# Side-chain chemistry of a minibinder against Hsp15

This site on Hsp15, a ribosome-associated heat shock protein from Bacteroidota, intersperses exposed nonpolar side chains with lysine, arginine and acidic residues. A binder must cover the greasy surface without leaving nearby charges cut off from both water and partners.

Target sequence: MSESKRIDKWLWSVRIFKTRSLATEACKGGKVKLNGDPVKPARELKAGDEISFKQSIITRTVKVLAFPPSRVAAKLVAGFMDDLTPAEEYQRLKDMRELGPSVFHTGKGRPTKRNRRKLDNLF

Starting binder, with 79 residues and three helices: SDWSIPIYIFWIEELLDSAEEAEDPDEKRYYLRLLRNALRRYRRHLRRARRRGEGDSADFRYGILSLRDQIREYRELAQ

The predicted pose of the binder on its target:
């Protein structure tokens, strides 16, 4: 069996998890599902498989397209998966950012004086 | 009231991204200060969870790994 087709390695390779240890623990902890079912970290993937996973406060769903040999650069990730996540999940991220300081809505630029006060109160 | 593990991860990741991408040194130091505060609260949250007997849960193990990785990222950005 190819190690590059293990679900935990694939999740790390396409940058869904920052480290392989996090991907492995996410699988062990039921945060990752393959075609609706919990999986062991070593489970072998096939092209066309649908993976859902809890990532922070939302659940994402992706379809496996291909298997990179190692971790890929962020701009290359789209070649290996289709993002099937319902738009409502991404709206939950936006809603969460709007409950906090607005600096997190529009990217990573310089915070305004208002946003700095909100950030200071939050943290 | 205290945040859940997913909410800690959410805000700490937002702060890490902001600190990493800040081009202005004063702005970067500001985000690093907030990040340090958030990481201290997250560590305290996990210590409390362990004392409540949650140390063997999958959420706790994931939380510990995420905290360790986030502390490492903070230290790299702060040097």
């Amino acid at each position: 069996m190819s190690e590059s087709k293990r679900i935990d390695k694939w999740l790390w390779s396409v940058r869904i998890f920052k480290t392989r240890s996090l991907a492995t623990e996410a699988c062990k902890g039921g945060k990752v599902k393959l075609n609706g079912d919990p999986v062991k970290p070593a489970r072998e993937l096939k092209a066309g498989d649908e993976i859902s996973f809890k990532q922070s406060i939302i659940t994402r769903t992706v379809k496996v397209l291909a298997f990179p040999p190692s971790r890929v650069a962020a701009k290359l990730v789209a070649g290996f998966m289709d993002d099937l996540t319902p738009a409502e999940e991404y709206q939950r991220l936006k809603d969460m950012r709007e409950l906090g300081p607005s600096v997190f809505h529009t990217g990573k630029g310089r915070p305004t004086k208002r946003n700095r006060r909100k950030l200071d109160n939050l943290f | 009231s205290d945040w859940s593990i997913p909410i800690y991860i959410f805000w700490i990741e937002e702060l890490l991204d902001s600190a990493e991408e800040a081009e202005d040194p004063d702005e970067k130091r500001y985000y690093l200060r907030l990040l340090r505060n958030a990481l201290r609260r997250y560590r305290r949250h996990l210590r409390r969870a362990r004392r409540r007997g949650e140390g063997d849960s999958a959420d706790f193990r994931y939380g510990i790994l995420s905290l360790r990785d986030q502390i490492r990222e903070y230290r790299e950005l702060a040097q």

All structures and binding effects here are computed, and none of the binders has been made or assayed. Each round mutates the parent sequence, the best design so far, which stays unchanged unless stated otherwise.

## Round 1: p.Glu73Leu

Binder Glu73, on helix 3, forms a salt bridge with target Lys18. Its mutation to leucine is predicted to diminish binding. Leucine contacts target Lys18 and Thr19, but binder Glu13 also loses its bridge to Lys18. Nonpolar contact probably cannot repay the lost charge pairing.

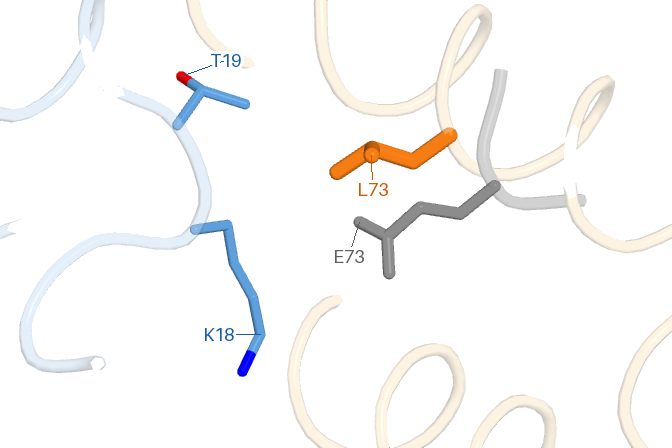
The p.Glu73Leu site, with the old side chain gray, the new one orange, and target Lys18 and Thr19 blue. Throughout, dashed lines are the polar contacts of just the one model drawn; the text goes by what most predictions agree on, which may be fewer bonds.

## Round 2: p.Phe10Gln, p.Glu13Asp, p.Asp69Leu

On binder helix 1, Phe10 nestles among target Ile57, Leu93, Met96 and Arg97, and Glu13 pairs with target Lys18. On helix 3, Asp69 hydrogen-bonds to target Thr19. The calculation strongly disfavors the triple mutation. The variant cannot be placed reliably, and this round alone cannot apportion the loss.

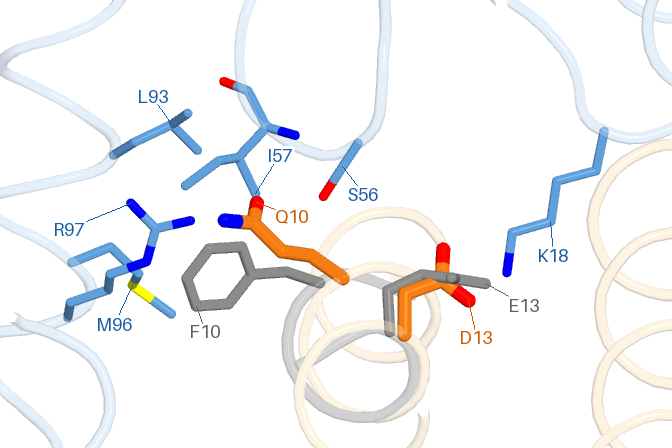
Mutations p.Phe10Gln and p.Glu13Asp on the parent's pose, with target Lys18, Ile57, Leu93, Met96 and Arg97.

## Round 3: p.Arg61Gln, p.Leu65Phe

On binder helix 3, Arg61 forms a salt bridge with target Glu25, while Leu65 lies against target Ser21, Leu22 and Glu25. Predicted affinity is essentially unchanged. Glutamine only grazes Glu25, and phenylalanine retains Ser21 and Glu25. The bridge may be dispensable, unless the larger ring offsets its loss.

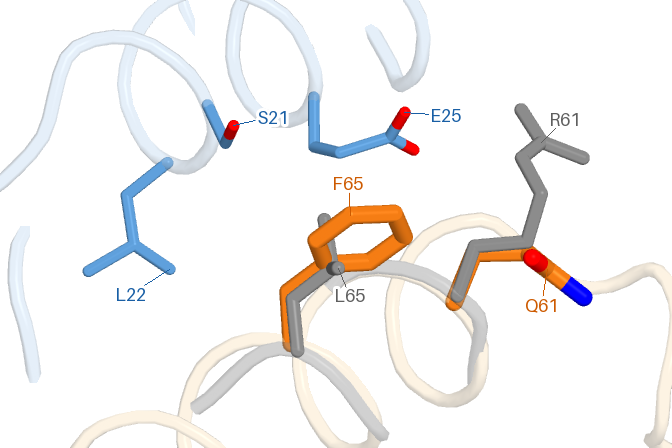
Mutations p.Arg61Gln and p.Leu65Phe beside target Ser21, Leu22 and Glu25.

## Round 4: p.Asp24Tyr, p.Asp59Ala, p.Leu65Met

Binder Asp24, in a loop, and Asp59, on helix 3, pair with target Arg110 and Lys31 respectively, and Leu65 covers the patch around target Leu22. The variant is a much poorer predicted binder. Its placement is uncertain. Removing both acidic partners is a plausible cause, although the methionine may contribute.

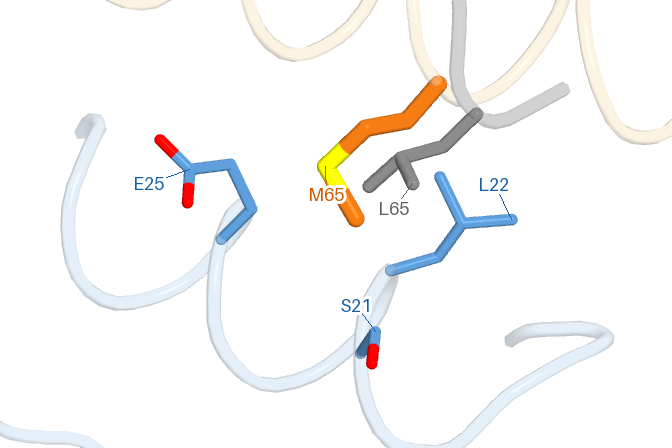
The p.Leu65Met site with target Ser21, Leu22 and Glu25.

## Round 5: p.Glu14Lys, p.Glu21Asp, p.Arg72His

On binder helix 1, Glu14 bridges to target Arg97 and contacts target Phe104, while Glu21 meets target Lys108. Arg72, on helix 3, skims target Thr19. Predicted affinity is far lower after these mutations. Asp21 and His72 make no lasting contact, and Lys14 puts a positive charge near Arg97. Repulsion is a likely, though not isolated, cause.

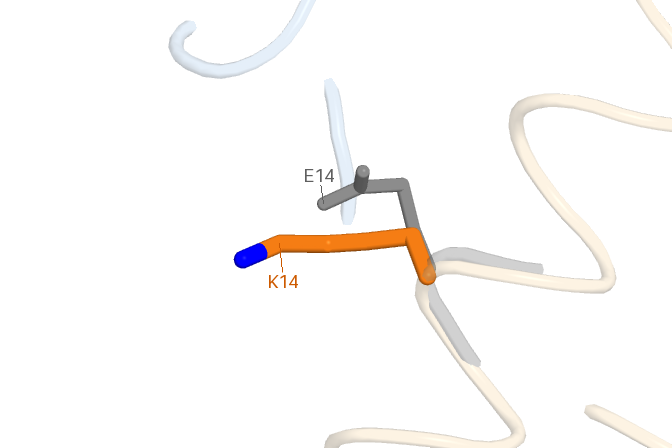
The p.Glu14Lys site, with the parent superimposed on the new pose.

## Round 6: p.Phe10Gln

Binder Phe10 now changes alone, giving up the ring that sits among target Ile57, Leu93, Met96 and Arg97. This is predicted to diminish binding sharply. No dependable binding mode emerges, presumably because a polar amide cannot replace an aromatic ring on this largely nonpolar patch. The mutation could by itself account for round 2.

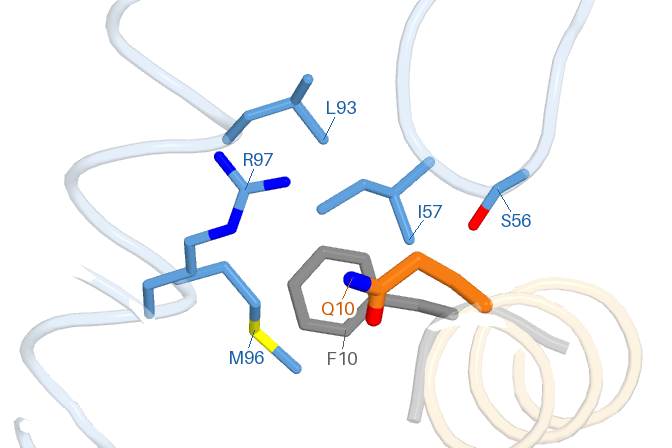
Mutation p.Phe10Gln on the parent's pose, with target Ser56, Ile57, Leu93, Met96 and Arg97.

## Round 7: p.Ile7Leu, p.Glu14Ser

On binder helix 1, Ile7 touches target Met96 and Glu14 pairs with target Arg97. The double mutation is disfavored by the calculation. The binder moves, leaving Leu7 and Ser14 with only marginal contacts. Binder Asp17 takes over the bridge to Arg97, apparently without making up for the contacts lost.

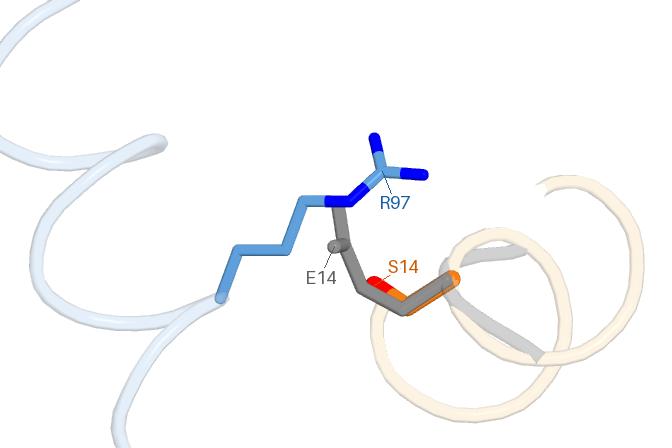
Mutation p.Glu14Ser near target Arg97, with the parent superimposed on the new pose.

## Round 8: p.Trp11Arg, p.Tyr30Leu

Binder Trp11, on helix 1, spans target Met96, Gly100, Pro101, Phe104, Leu122 and Phe123. Tyr30, on helix 2, contacts target Pro111 and Leu119 and hydrogen-bonds to target Asp120 and the Arg116 backbone. Replacing both gives a poorer predicted binder. Arg11 holds only Met96, adding a bond to its backbone, and Leu30 keeps Pro111 and Arg116 without hydrogen bonds. Lost aromatic coverage at either position could be responsible.

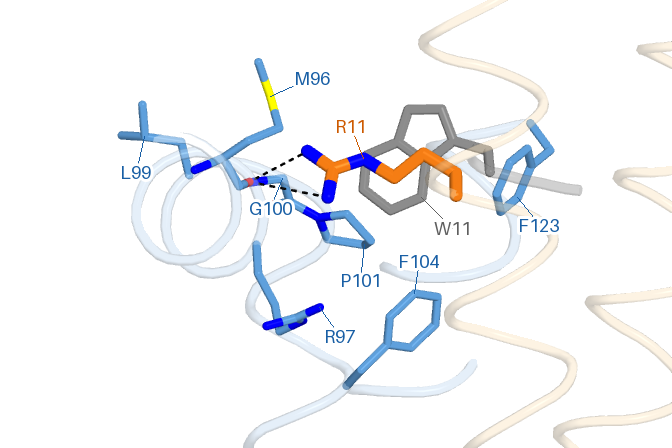
The p.Trp11Arg site with target residues including Met96, Pro101, Phe104 and Phe123.

## Round 9: p.Ile9Glu, p.Leu34Ile

Binder Ile9, on helix 1, brushes target Ser56, and Leu34, on helix 2, rests against target Leu119 and Phe123. Together the mutations are predicted to boost binding, and both enter the parent sequence. The binder repositions and loses its backbone hydrogen bonds to Ser56, while Glu9 settles against that serine and Ile34 meets target Phe104. The new seating may fit better, but neither mutation can be credited alone.

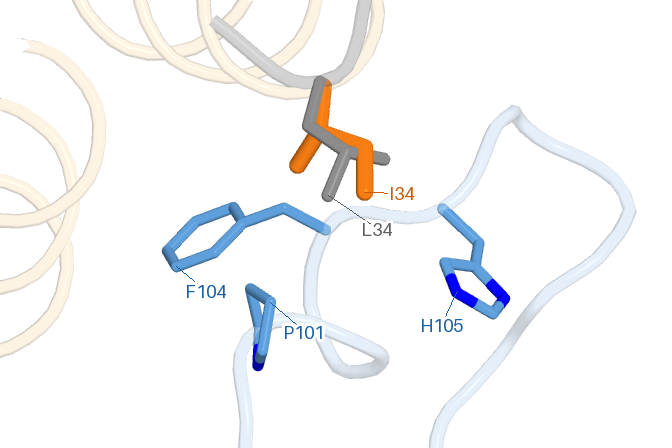
Mutation p.Leu34Ile with target Pro101, Phe104 and His105, the parent superimposed on the new pose.

## Round 10: p.Tyr8Phe, p.Glu13Ala, p.Leu65Gly

On binder helix 1, Tyr8 contacts target Phe104 and Glu13 bridges to target Lys18. On helix 3, Leu65 covers target Ser21 and Leu22. The combination is heavily disfavored by the calculation, and its contacts cannot be assigned. Alanine removes a charge partner, while glycine removes packing and tends to weaken helices, so several causes are plausible.

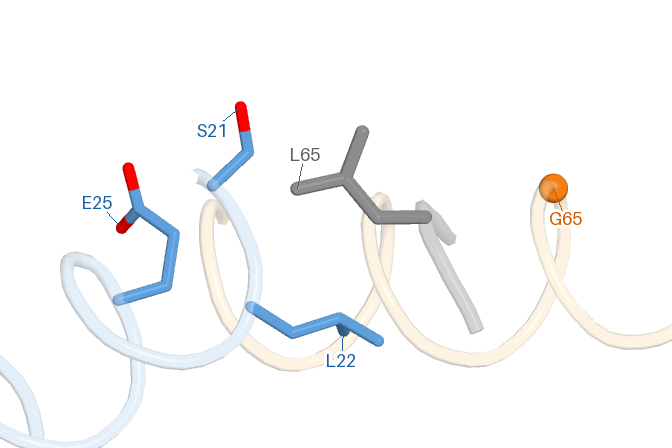
Mutation p.Leu65Gly on the parent's pose, with target Ser21, Leu22 and Glu25.

## Round 11: p.Asp69Thr

Binder Asp69, on helix 3, now only grazes target Thr19 and Leu22. With threonine, predicted affinity is higher, and the mutation is retained. Thr69 lies against target Lys18, and in the adjusted pose binder Asp59 regains its bridge to target Lys31. A small neutral side chain probably suits this spot better than a carboxylate without a firm partner.

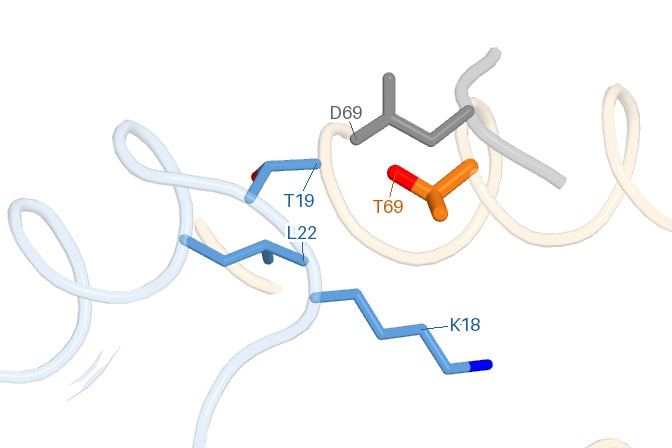
The p.Asp69Thr site with target Lys18, Thr19 and Leu22.

## Round 12: p.Glu14Val, p.Ile34Gln, p.Thr69Asp

In the parent sequence, Glu14 pairs with target Arg97, Ile34 now touches target Phe123, and Thr69 meets target Lys18. This variant is a far poorer predicted binder. Val14 contacts Arg97 without balancing its charge, Gln34 and Asp69 scarcely reach the target, and a shift brings binder Arg61 near the like-charged target Lys28. Reversing round 11 likely adds to the other losses.

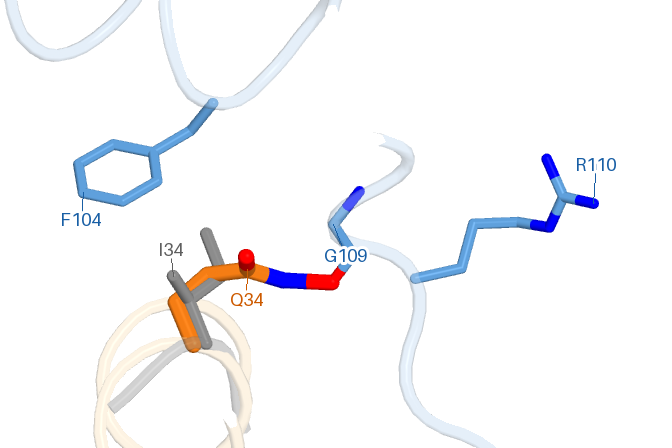
Mutation p.Ile34Gln with target Phe104, Gly109 and Arg110, the parent superimposed on the new pose.

## Round 13: p.Glu73Trp

Binder Glu73 lies along target Lys18 and pairs with its charge. Tryptophan here lowers predicted affinity. The ring still touches the lysine, but the bridge from binder Glu13 disappears too. As in round 1, Lys18 appears to prefer acidic partners to nonpolar cover.

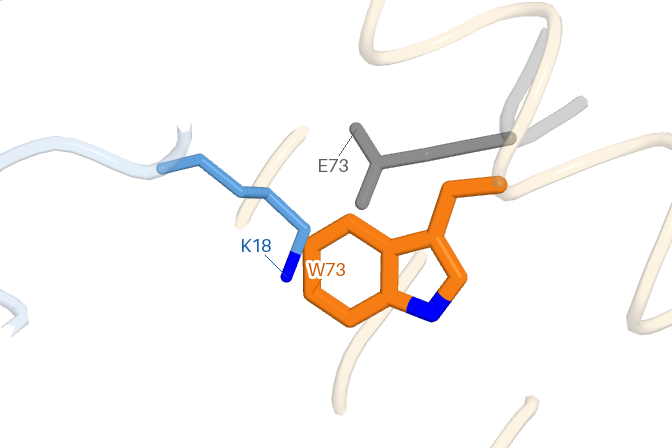
The p.Glu73Trp site with target Lys18.

## Round 14: p.Trp3Leu, p.Leu16Ile, p.Gly63Ala

Binder Trp3, in the N-terminal loop, and Gly63, on helix 3, lack persistent contacts, while Leu16, on helix 1, skims target Lys18. The calculation favors the trio, which joins the parent sequence. The binder resettles, with Leu3 reaching target Phe104 and Tyr30 hydrogen-bonding to target His105. Ile16 and Ala63 add no contacts. The gain may come from leucine packing or from helix stabilization by alanine.

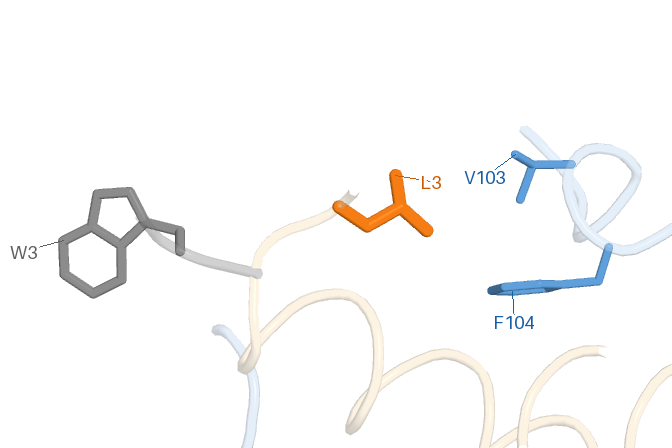
Mutation p.Trp3Leu with target Val103 and Phe104, the parent superimposed on the new pose.

## Round 15: p.Ile7Leu, p.Asp17Ala, p.Gln70Ser

Binder Ile7 contacts target Met96, whereas Asp17 on helix 1 and Gln70 on helix 3 have no consistent target partner. The calculation is indifferent to these mutations, and they are not kept. Leu7 touches target Ile57 and Met96, while Ala17 and Ser70 remain unengaged. This tolerance suggests that the loss in round 7 owes more to p.Glu14Ser, though the parent differs.

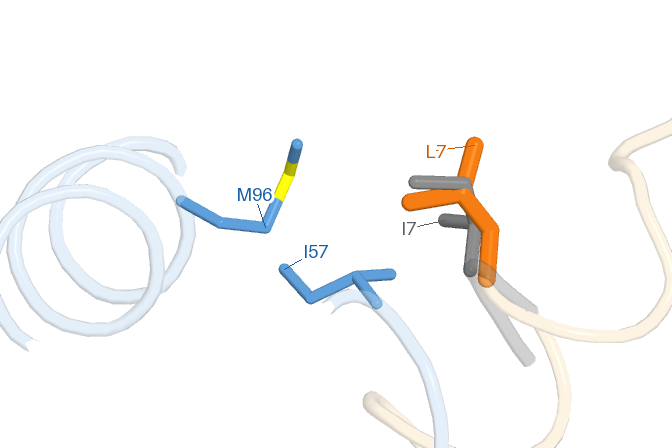
The p.Ile7Leu site with target Ile57 and Met96.

## Round 16: p.Tyr42Phe

Binder Tyr42, on helix 2, does not stably engage the target. Removing its hydroxyl leaves predicted binding about level, so the parent sequence stands. Phe42 is likewise unengaged, which probably explains the tolerance, although helix 3 gains contacts and binder Tyr30 loses its bond to target His105.

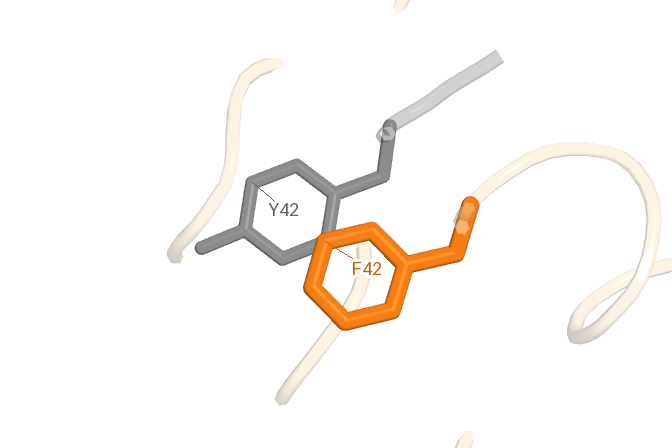
The p.Tyr42Phe site, with no target residue near enough to draw.

## The resulting design

The best design is that of round 14, carrying p.Trp3Leu, p.Ile9Glu, p.Leu16Ile, p.Leu34Ile, p.Gly63Ala and p.Asp69Thr. It is a far better predicted binder than the start, with a confidently modelled interface.

Final sequence: SDLSIPIYEFWIEELIDSAEEAEDPDEKRYYLRILRNALRRYRRHLRRARRRGEGDSADFRYAILSLRTQIREYRELAQ

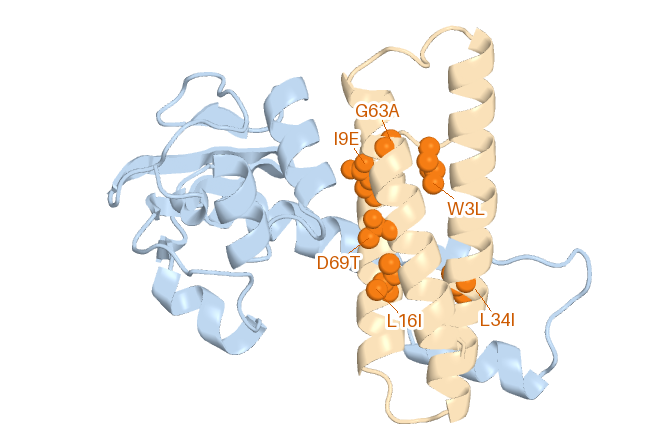
The final complex, with the target pale blue, the binder pale orange and the mutated side chains as orange spheres.

## What Hsp15 asks of a binder

The predictions favor an aromatic center on binder helix 1. Phe10, against target Ile57, Leu93, Met96 and Arg97, has the clearest support, and Trp11 extends the cover to target Pro101 and Phe104. Binder Leu3, Tyr8 and Ala38 also gather around Phe104, with Ile34 alongside on target Pro101 and His105. On helix 3, Tyr62 and Leu65 cover a second patch around target Leu22.

Around these patches, the predictions favor glutamates at binder positions 13 and 73 for target Lys18 and at position 14 for target Arg97, though only position 73 is examined alone. Neutral threonine is preferred to aspartate at position 69, while positions 7, 42 and 61 appear more tolerant. The calculations argue against a polar replacement for Phe10, hydrophobic replacements for Glu73, and combinations that strip acidic partners from the target's lysines and arginines.